Mutating a minibinder against a glyoxalase-like domain-containing protein

The target is a glyoxalase-like domain-containing protein.

Target sequence: MNPAPQQRPGTRLSATVLGARDPRALGAFYARLLGWRVIEDQPGWVMVRPEGGGAGLSFQHEPELVPPTWPAQPGQQQVHAHLDIAVADLDHGVAWAVAVGAREADYQPQQNVRVMVDPEGHLFDVFVGPV

Starting minibinder: MEVEILERRDGRSENLLFIVLKVRVKDDKGKIYRVRVYIIYNEDTKRLRIVVAGAKGLSKAEIRELKRKVHKLVFGN

Predicted starting complex, target first:
Amino acid sequence: MNPAPQQRPGTRLSATVLGARDPRALGAFYARLLGWRVIEDQPGWVMVRPEGGGAGLSFQHEPELVPPTWPAQPGQQQVHAHLDIAVADLDHGVAWAVAVGAREADYQPQQNVRVMVDPEGHLFDVFVGPV
Amino acid sequence: MEVEILERRDGRSENLLFIVLKVRVKDDKGKIYRVRVYIIYNEDTKRLRIVVAGAKGLSKAEIRELKRKVHKLVFGN
Repeated sequence: MNPAPQQRPGTRLSATVLGARDPRALGAFYARLLGWRVIEDQPGWVMVRPEGGGAGLSFQHEPELVPPTWPAQPGQQQVHAHLDIAVADLDHGVAWAVAVGAREADYQPQQNVRVMVDPEGHLFDVFVGPV
Repeated sequence: MEVEILERRDGRSENLLFIVLKVRVKDDKGKIYRVRVYIIYNEDTKRLRIVVAGAKGLSKAEIRELKRKVHKLVFGN
């Protein structure tokens, strides 16, 4: 008797979680930046999701958050991960991000990508792509 | 400090009006900076913000002077 093949258990990437000293403020920033809904809103935990489904962003209280250093320096906090956010037009997309509460990083190694810093100090990239 | 607007683009999203500027700045020592300046008007609160990016090497005082000069170039006052 041959055993049936084992199937991989069902999985779904629900969200990326970012640490934040103020999860509500950071969640509101990304919800406005992306046009997403806040679906959970607690002082220590906020969930933000796209209207059409797919993986979202969540924000967890990290009172001792240390923002990454950019560009990377030995012995300093590493980025480890960042968000890539596509926009239809680079200048308009960056202006929108700035108006909502981000800033441009000082070090910009690529002409067609703008490295941005969110209100908690996380890095994200803005670049032209399908929206 | 000498300030020249190289490029201007206007835009709007939601309740915010933008003017996006690419600006050439020459400091008193002759050093040249190419910066971006965002002028952002919130129609709901009636507040205006001027944000400077790419200004590494300019002092806080120089950034304040740059904002004043950009405001004058764009609005005439």

All structures and binding effects described here are computed predictions, not measurements.

The first variant puts F18P into the starting design, our initial incumbent (the best design so far), and predicted binding drops sharply. Phe18 sits on the binder's second strand and rests against His92, Ala95, Trp96 and Ala99 of a target helix. With proline, no reliable bound arrangement emerges. Proline removes the aromatic ring and also lacks the backbone NH that helps strands pair, so either change could be responsible.

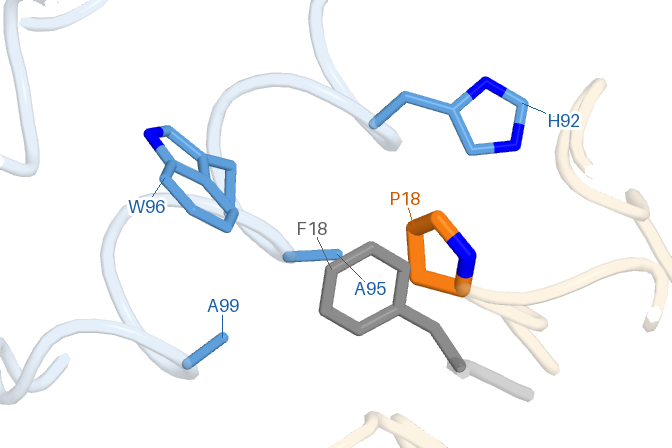
F18P, with the old side chain in gray, the new one in orange, and target residues His92, Ala95, Trp96 and Ala99 in blue. In every panel, a dashed line is a polar contact in that particular model; the description keeps to bonds found in a majority of the models.

Given S13Y, the variant is expected to bind about as well as the incumbent. Ser13, on the binder's first strand, hydrogen bonds to the target's His92 and touches its Trp96. Tyrosine does both and also leans on His92, which picks up a hydrogen bond from the backbone of binder Asp10. The added contacts bring no clear benefit, so serine stays.

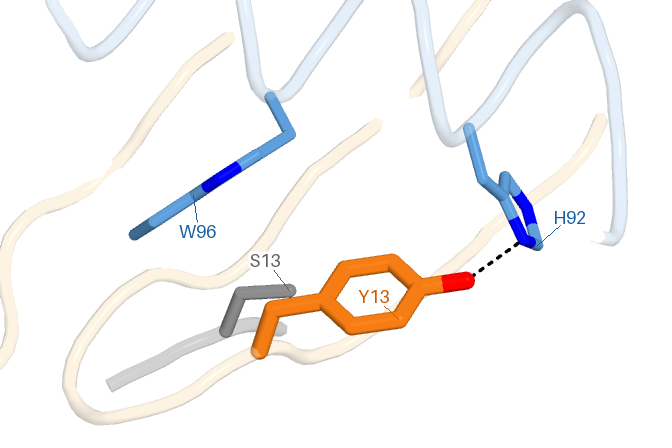
S13Y beside target residues His92 and Trp96.

With R49Y in place, modelled binding is weaker than the incumbent's. Arg49, on the binder's fourth strand, donates a hydrogen bond to the backbone of target Ala99. Tyrosine bonds to that backbone too, so the contacts don't explain the decline. Arginine's charge or flexibility may matter, and it is retained.

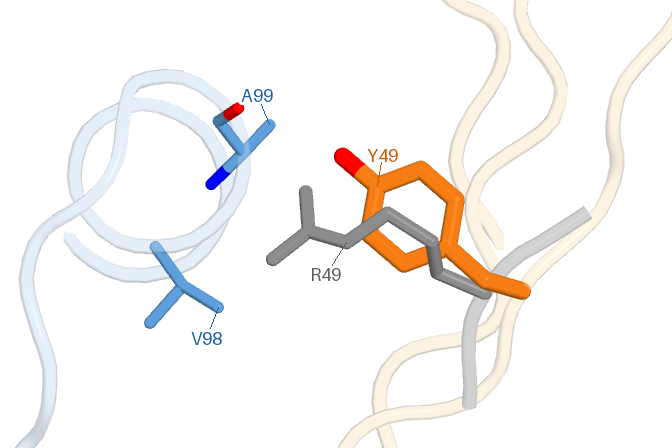
R49Y near target residues Val98 and Ala99.

R9W, when placed in the incumbent, leaves predicted binding about where it was. Arg9, on the binder's first strand, forms salt bridges with the target's Asp89 and Asp91. Tryptophan gives these up and lies against Asp91, His92 and Ala95, while binder Glu7 no longer sits close to the like-charged Asp91. New packing and less repulsion may offset the lost bridges. The mutation is not kept.

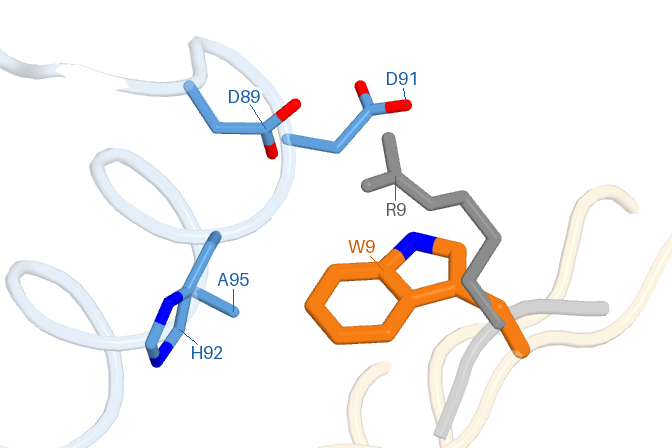
R9W with target residues Asp89, Asp91, His92 and Ala95.

Given D10E, the variant is expected to surpass the incumbent in binding the target. The mutation lengthens a side chain on the binder's first strand by one methylene and preserves its negative charge. Neither residue makes a lasting contact with the target, so the contacts offer no explanation. Glutamate generally suits a strand better than aspartate, which could help indirectly. The D10E variant becomes the incumbent.

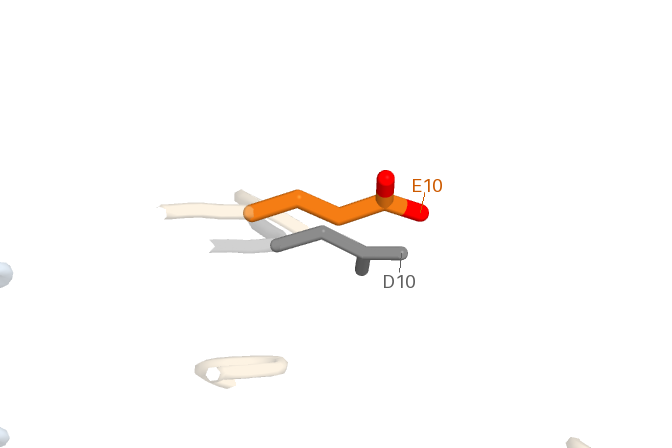
D10E, with no target residue close enough to be drawn.

With S13D in place, computed binding is far weaker than for the new incumbent. Aspartate still touches the target's Trp96 but loses the hydrogen bond to His92. Elsewhere, binder Leu16 shifts from target Trp96 toward Arg32 and Ala99, and binder Tyr38 leaves target Val94. A new salt bridge from binder Lys22 to target Asp91 does not make up the difference. The lost bond and disturbed packing are plausible causes, and the mutation is dropped.

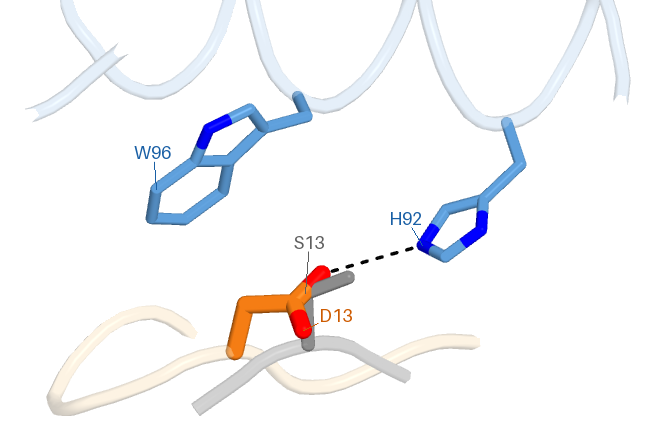
S13D beside target residues His92 and Trp96.

Introducing Y38K shifts predicted binding very unfavorably. Tyr38, on the binder's third strand, covers the target's Val94, Ala95, Val98 and Glu104, and hydrogen bonds to Glu104 and Arg114. The lysine variant cannot be placed on the target with confidence. Although lysine might seem a natural partner for glutamate, a flexible charged chain probably cannot replace a ring that covers nonpolar surface while presenting a hydroxyl to polar neighbors. Tyrosine stays.

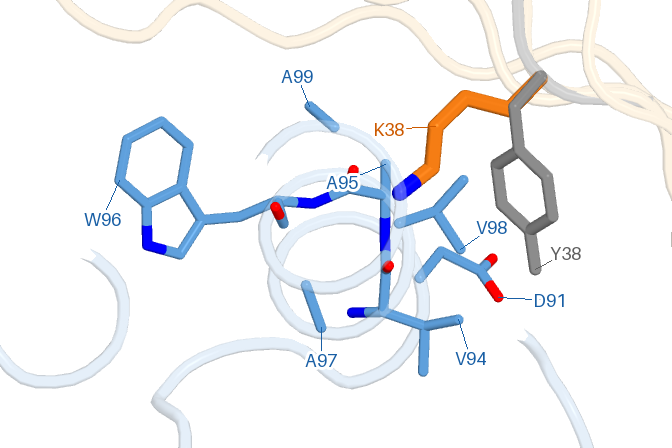
Y38K laid onto the earlier design's pose, with target residues including Val94, Ala95 and Val98.

The R9Y variant is expected to roughly equal the incumbent. Tyrosine trades the salt bridges from binder Arg9 to target Asp89 and Asp91 for packing against Asp91 and His92, plus a hydrogen bond to His92. Binder Glu7 again ends up clear of Asp91. As with tryptophan, aromatic contact seems to be worth about as much as charge pairing here, and Arg9 remains.

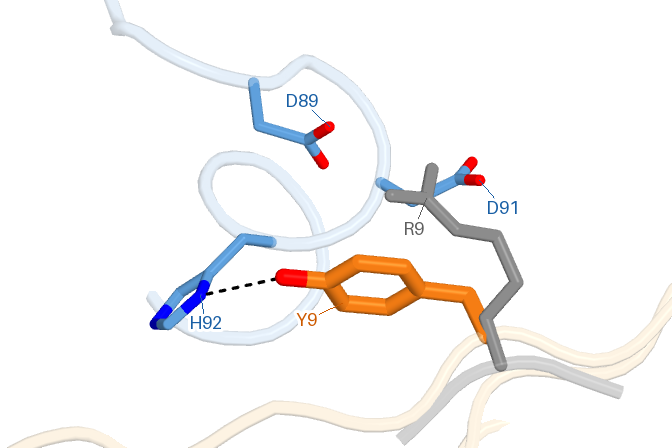
R9Y with target residues Asp89, Asp91 and His92.

With E14M in place, predicted binding is weaker than the incumbent's. Glu14 lies in the loop between the binder's first two strands, where it forms a salt bridge with the target's Arg32 and rests on its Trp96. Methionine preserves the tryptophan contact but has no charge to offer the arginine. That points to the salt bridge as a useful interaction, and glutamate is kept.

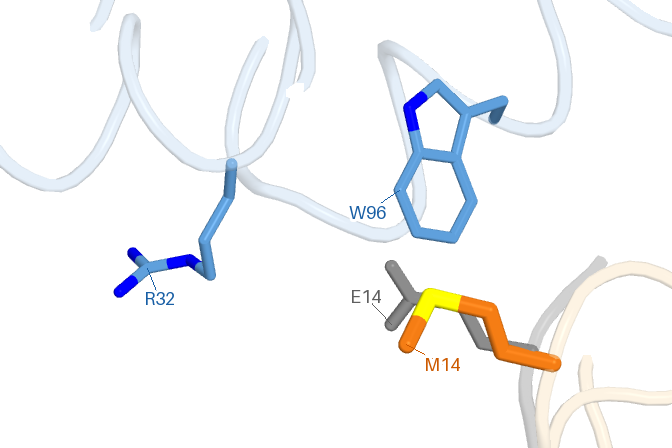
E14M with target residues Arg32 and Trp96.

R36E, when placed in the incumbent, greatly weakens modelled binding. Arg36, on the binder's third strand, pairs with the target's Glu104 while sitting near the target's positively charged Arg114. Reversing the charge could in principle swap one partner for the other, but no dependable complex is predicted. The likely reading is that attraction to Glu104 matters more than relief from Arg114, so arginine stays.

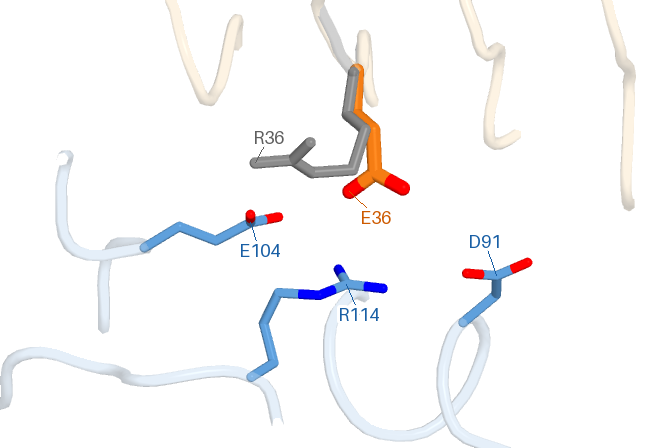
R36E laid onto the earlier design's pose, with target residues Asp91, Glu104 and Arg114.

Given S13Y again, now alongside D10E, the variant is expected to about match the incumbent. Tyrosine keeps serine's hydrogen bond to target His92 and its contact with Trp96, and adds packing against His92. The backbone of binder Glu10 also bonds to that histidine, while binder Tyr38 loses touch with target Val98. There appears to be room for a large residue here but no net reward, and it is not adopted.

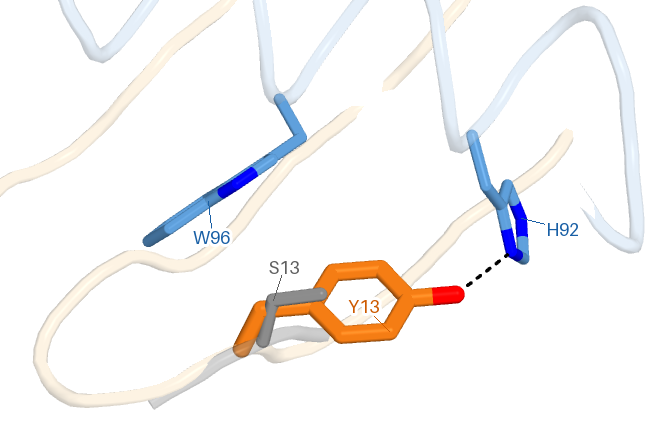
S13Y with the target's His92 and Trp96.

With K72R in place, computed binding is about the same as before. Position 72 is on the binder's helix, and neither lysine nor arginine engages the target consistently. Binder Tyr38 again slips off target Val98 at no evident cost. A neutral result is unsurprising for a swap that preserves charge outside the interface, and the incumbent stands.

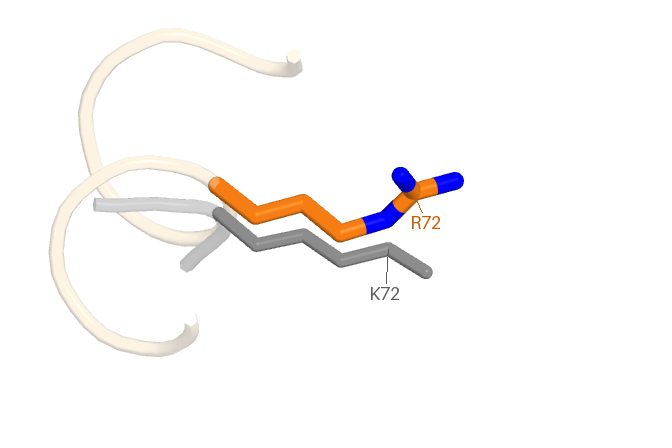
K72R, with no target residue near enough to appear.

Placing R49I in the incumbent shifts predicted binding unfavorably. Isoleucine suits strands, but its side chain cannot replace arginine's hydrogen bond to the backbone of target Ala99, and it finds no other stable contact. That bond is unlikely to be the whole story, since tyrosine keeps it and also does worse. Both mutations remove a long, positively charged side chain, which may be the shared cause. Binder Arg49 stays.

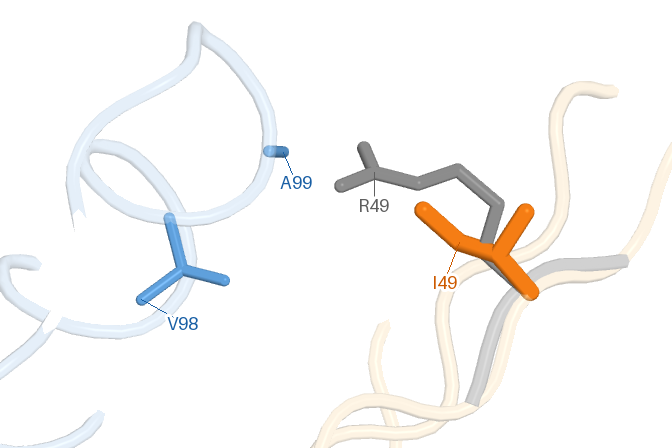
R49I near target residues Val98 and Ala99.

Given N15Q, the variant is expected to bind better than the incumbent. Asn15, in the binder loop beside Glu14, only grazes the target's Arg32 in the incumbent, and the longer glutamine does the same. The one other contact change is that binder Tyr38 leaves target Val98, which also happens in neutral variants. The gain is therefore unexplained by the contacts. The incumbent now carries D10E/N15Q.

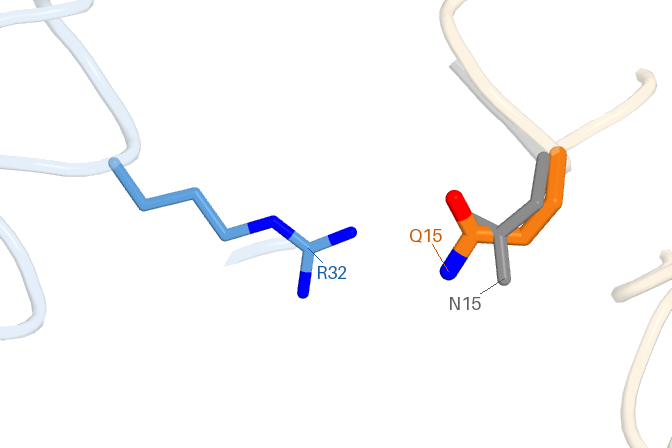
N15Q near target residue Arg32.

With E14W in place, modelled binding is far weaker than for this incumbent. The mutation removes the binder glutamate that pairs with target Arg32 and touches Trp96, and no trustworthy binding geometry is found. Methionine also loses the charge but does less harm, which suggests that tryptophan's rigid bulk is an additional problem in this loop. The variant is set aside.

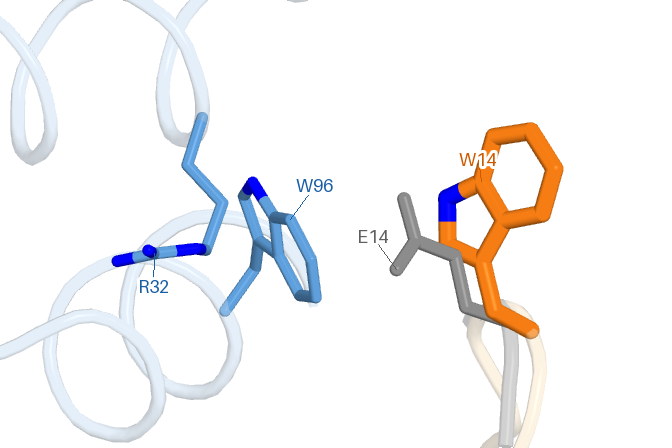
E14W with target residues Arg32 and Trp96.

F18R, when placed in the incumbent, causes a large fall in predicted binding. Where binder Phe18 nestles among the target's His92, Ala95, Trp96 and Ala99, arginine yields no convincing complex. Burying a charge on this largely nonpolar patch is probably costly. Because arginine, unlike proline, is compatible with a strand, the two results together suggest that the hydrophobic side chain itself matters. Phenylalanine remains.

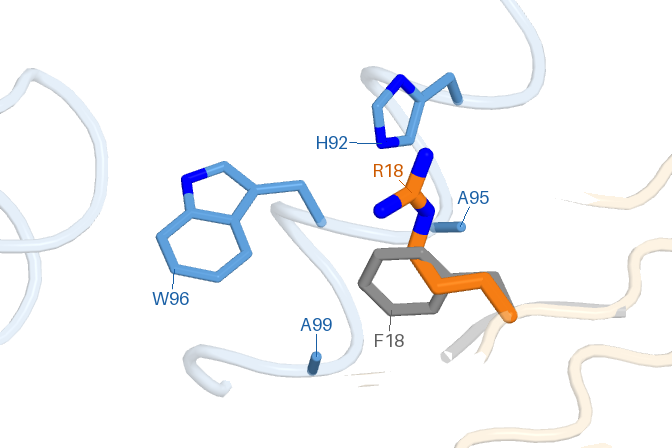
F18R laid onto the earlier design's pose, with target residues His92, Ala95, Trp96 and Ala99.

The A53L variant is expected to fall far short of the incumbent. Ala53, on the binder's fourth strand, touches the target's Glu104, and so does leucine. However, binder Tyr38 loses its hydrogen bond to Glu104. Farther off, the backbone of binder Arg12 loses its bond to target His92, and binder Glu7 is no longer near target Asp91. The larger side chain may crowd Glu104 and nudge the sheet out of position, so alanine is kept.

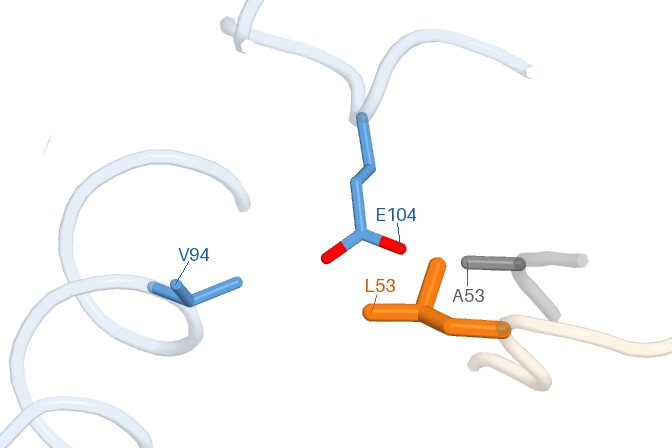
A53L with target residues Val94 and Glu104.

With S13V in place, predicted binding is much weaker than the incumbent's. Valine touches target Trp96 but has no hydroxyl for His92, which also loses its bond to the backbone of binder Arg12. Binder Val20 leaves target Asp91, and new contacts from binder Lys22 to Asp91 and binder Tyr38 to Val98 do not compensate. Serine and tyrosine both bond to His92, whereas aspartate and valine do not, so that bond probably decides the outcome here. Serine stays.

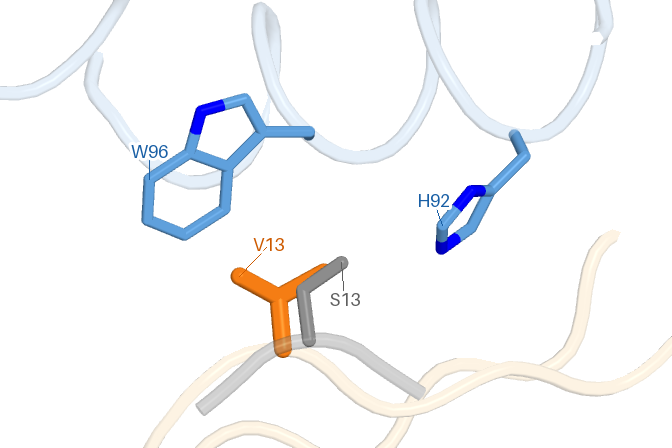
S13V beside target residues His92 and Trp96.

G11F, when placed in the incumbent, shifts predicted binding very favorably. Gly11, on the binder's first strand, has no side chain and no persistent target contact. Phenylalanine lays its ring against the target's Asp89, Asp91 and His92, although the backbone bond from binder Arg12 to His92 is lost. The new packing probably outweighs that loss, and replacing a flexible glycine may also steady the strand. The mutation is carried forward.

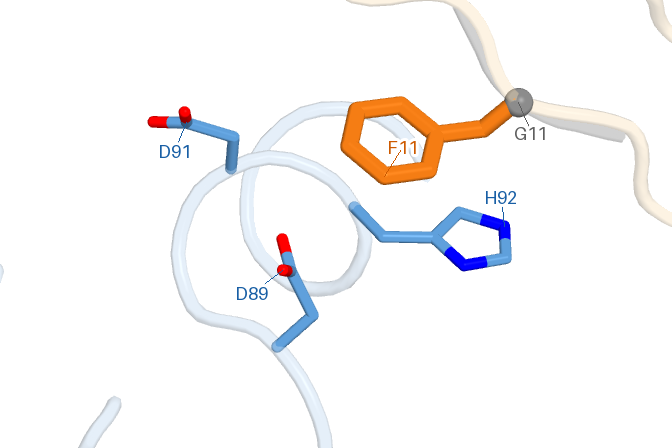
G11F with target residues Asp89, Asp91 and His92.

The best design overall is D10E/G11F/N15Q. Its complex is modelled with confidence, and it is predicted to bind far better than the starting design.

Final sequence: MEVEILERREFRSEQLLFIVLKVRVKDDKGKIYRVRVYIIYNEDTKRLRIVVAGAKGLSKAEIRELKRKVHKLVFGN

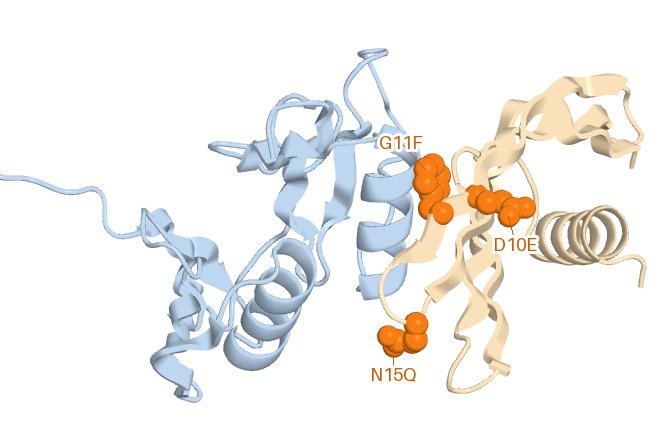
The whole final complex, with the target in pale blue, the binder in pale orange, and the side chains changed by D10E/G11F/N15Q as orange spheres.

For this target, the predictions favor a sheet that lays aromatic side chains along the helix spanning His92 to Ala99. Binder Phe18 covers the patch around target Ala95 and Trp96, Tyr38 combines helix packing with hydrogen bonds to target Glu104 and Arg114, and Phe11 extends the interface over target Asp89, Asp91 and His92. The binder's Leu16, Val20, Ile40 and Val51 add packing, though no variant tests them.

Around that core, the predictions favor specific polar partners on the binder: a hydroxyl at position 13 for target His92, glutamate at 14 for target Arg32, and arginine at 36 for target Glu104. Position 53 does better with small alanine than with leucine, while position 9 accepts arginine, tryptophan or tyrosine. Binder Glu10, Gln15 and Arg49 are also preferred, for reasons the contacts leave open. The changes to avoid, on these predictions, are proline at 18, a positive charge in place of the rings at 18 or 38, loss of the His92 hydrogen bond at 13, removal or reversal of the charges at 14 and 36, and extra bulk at 53.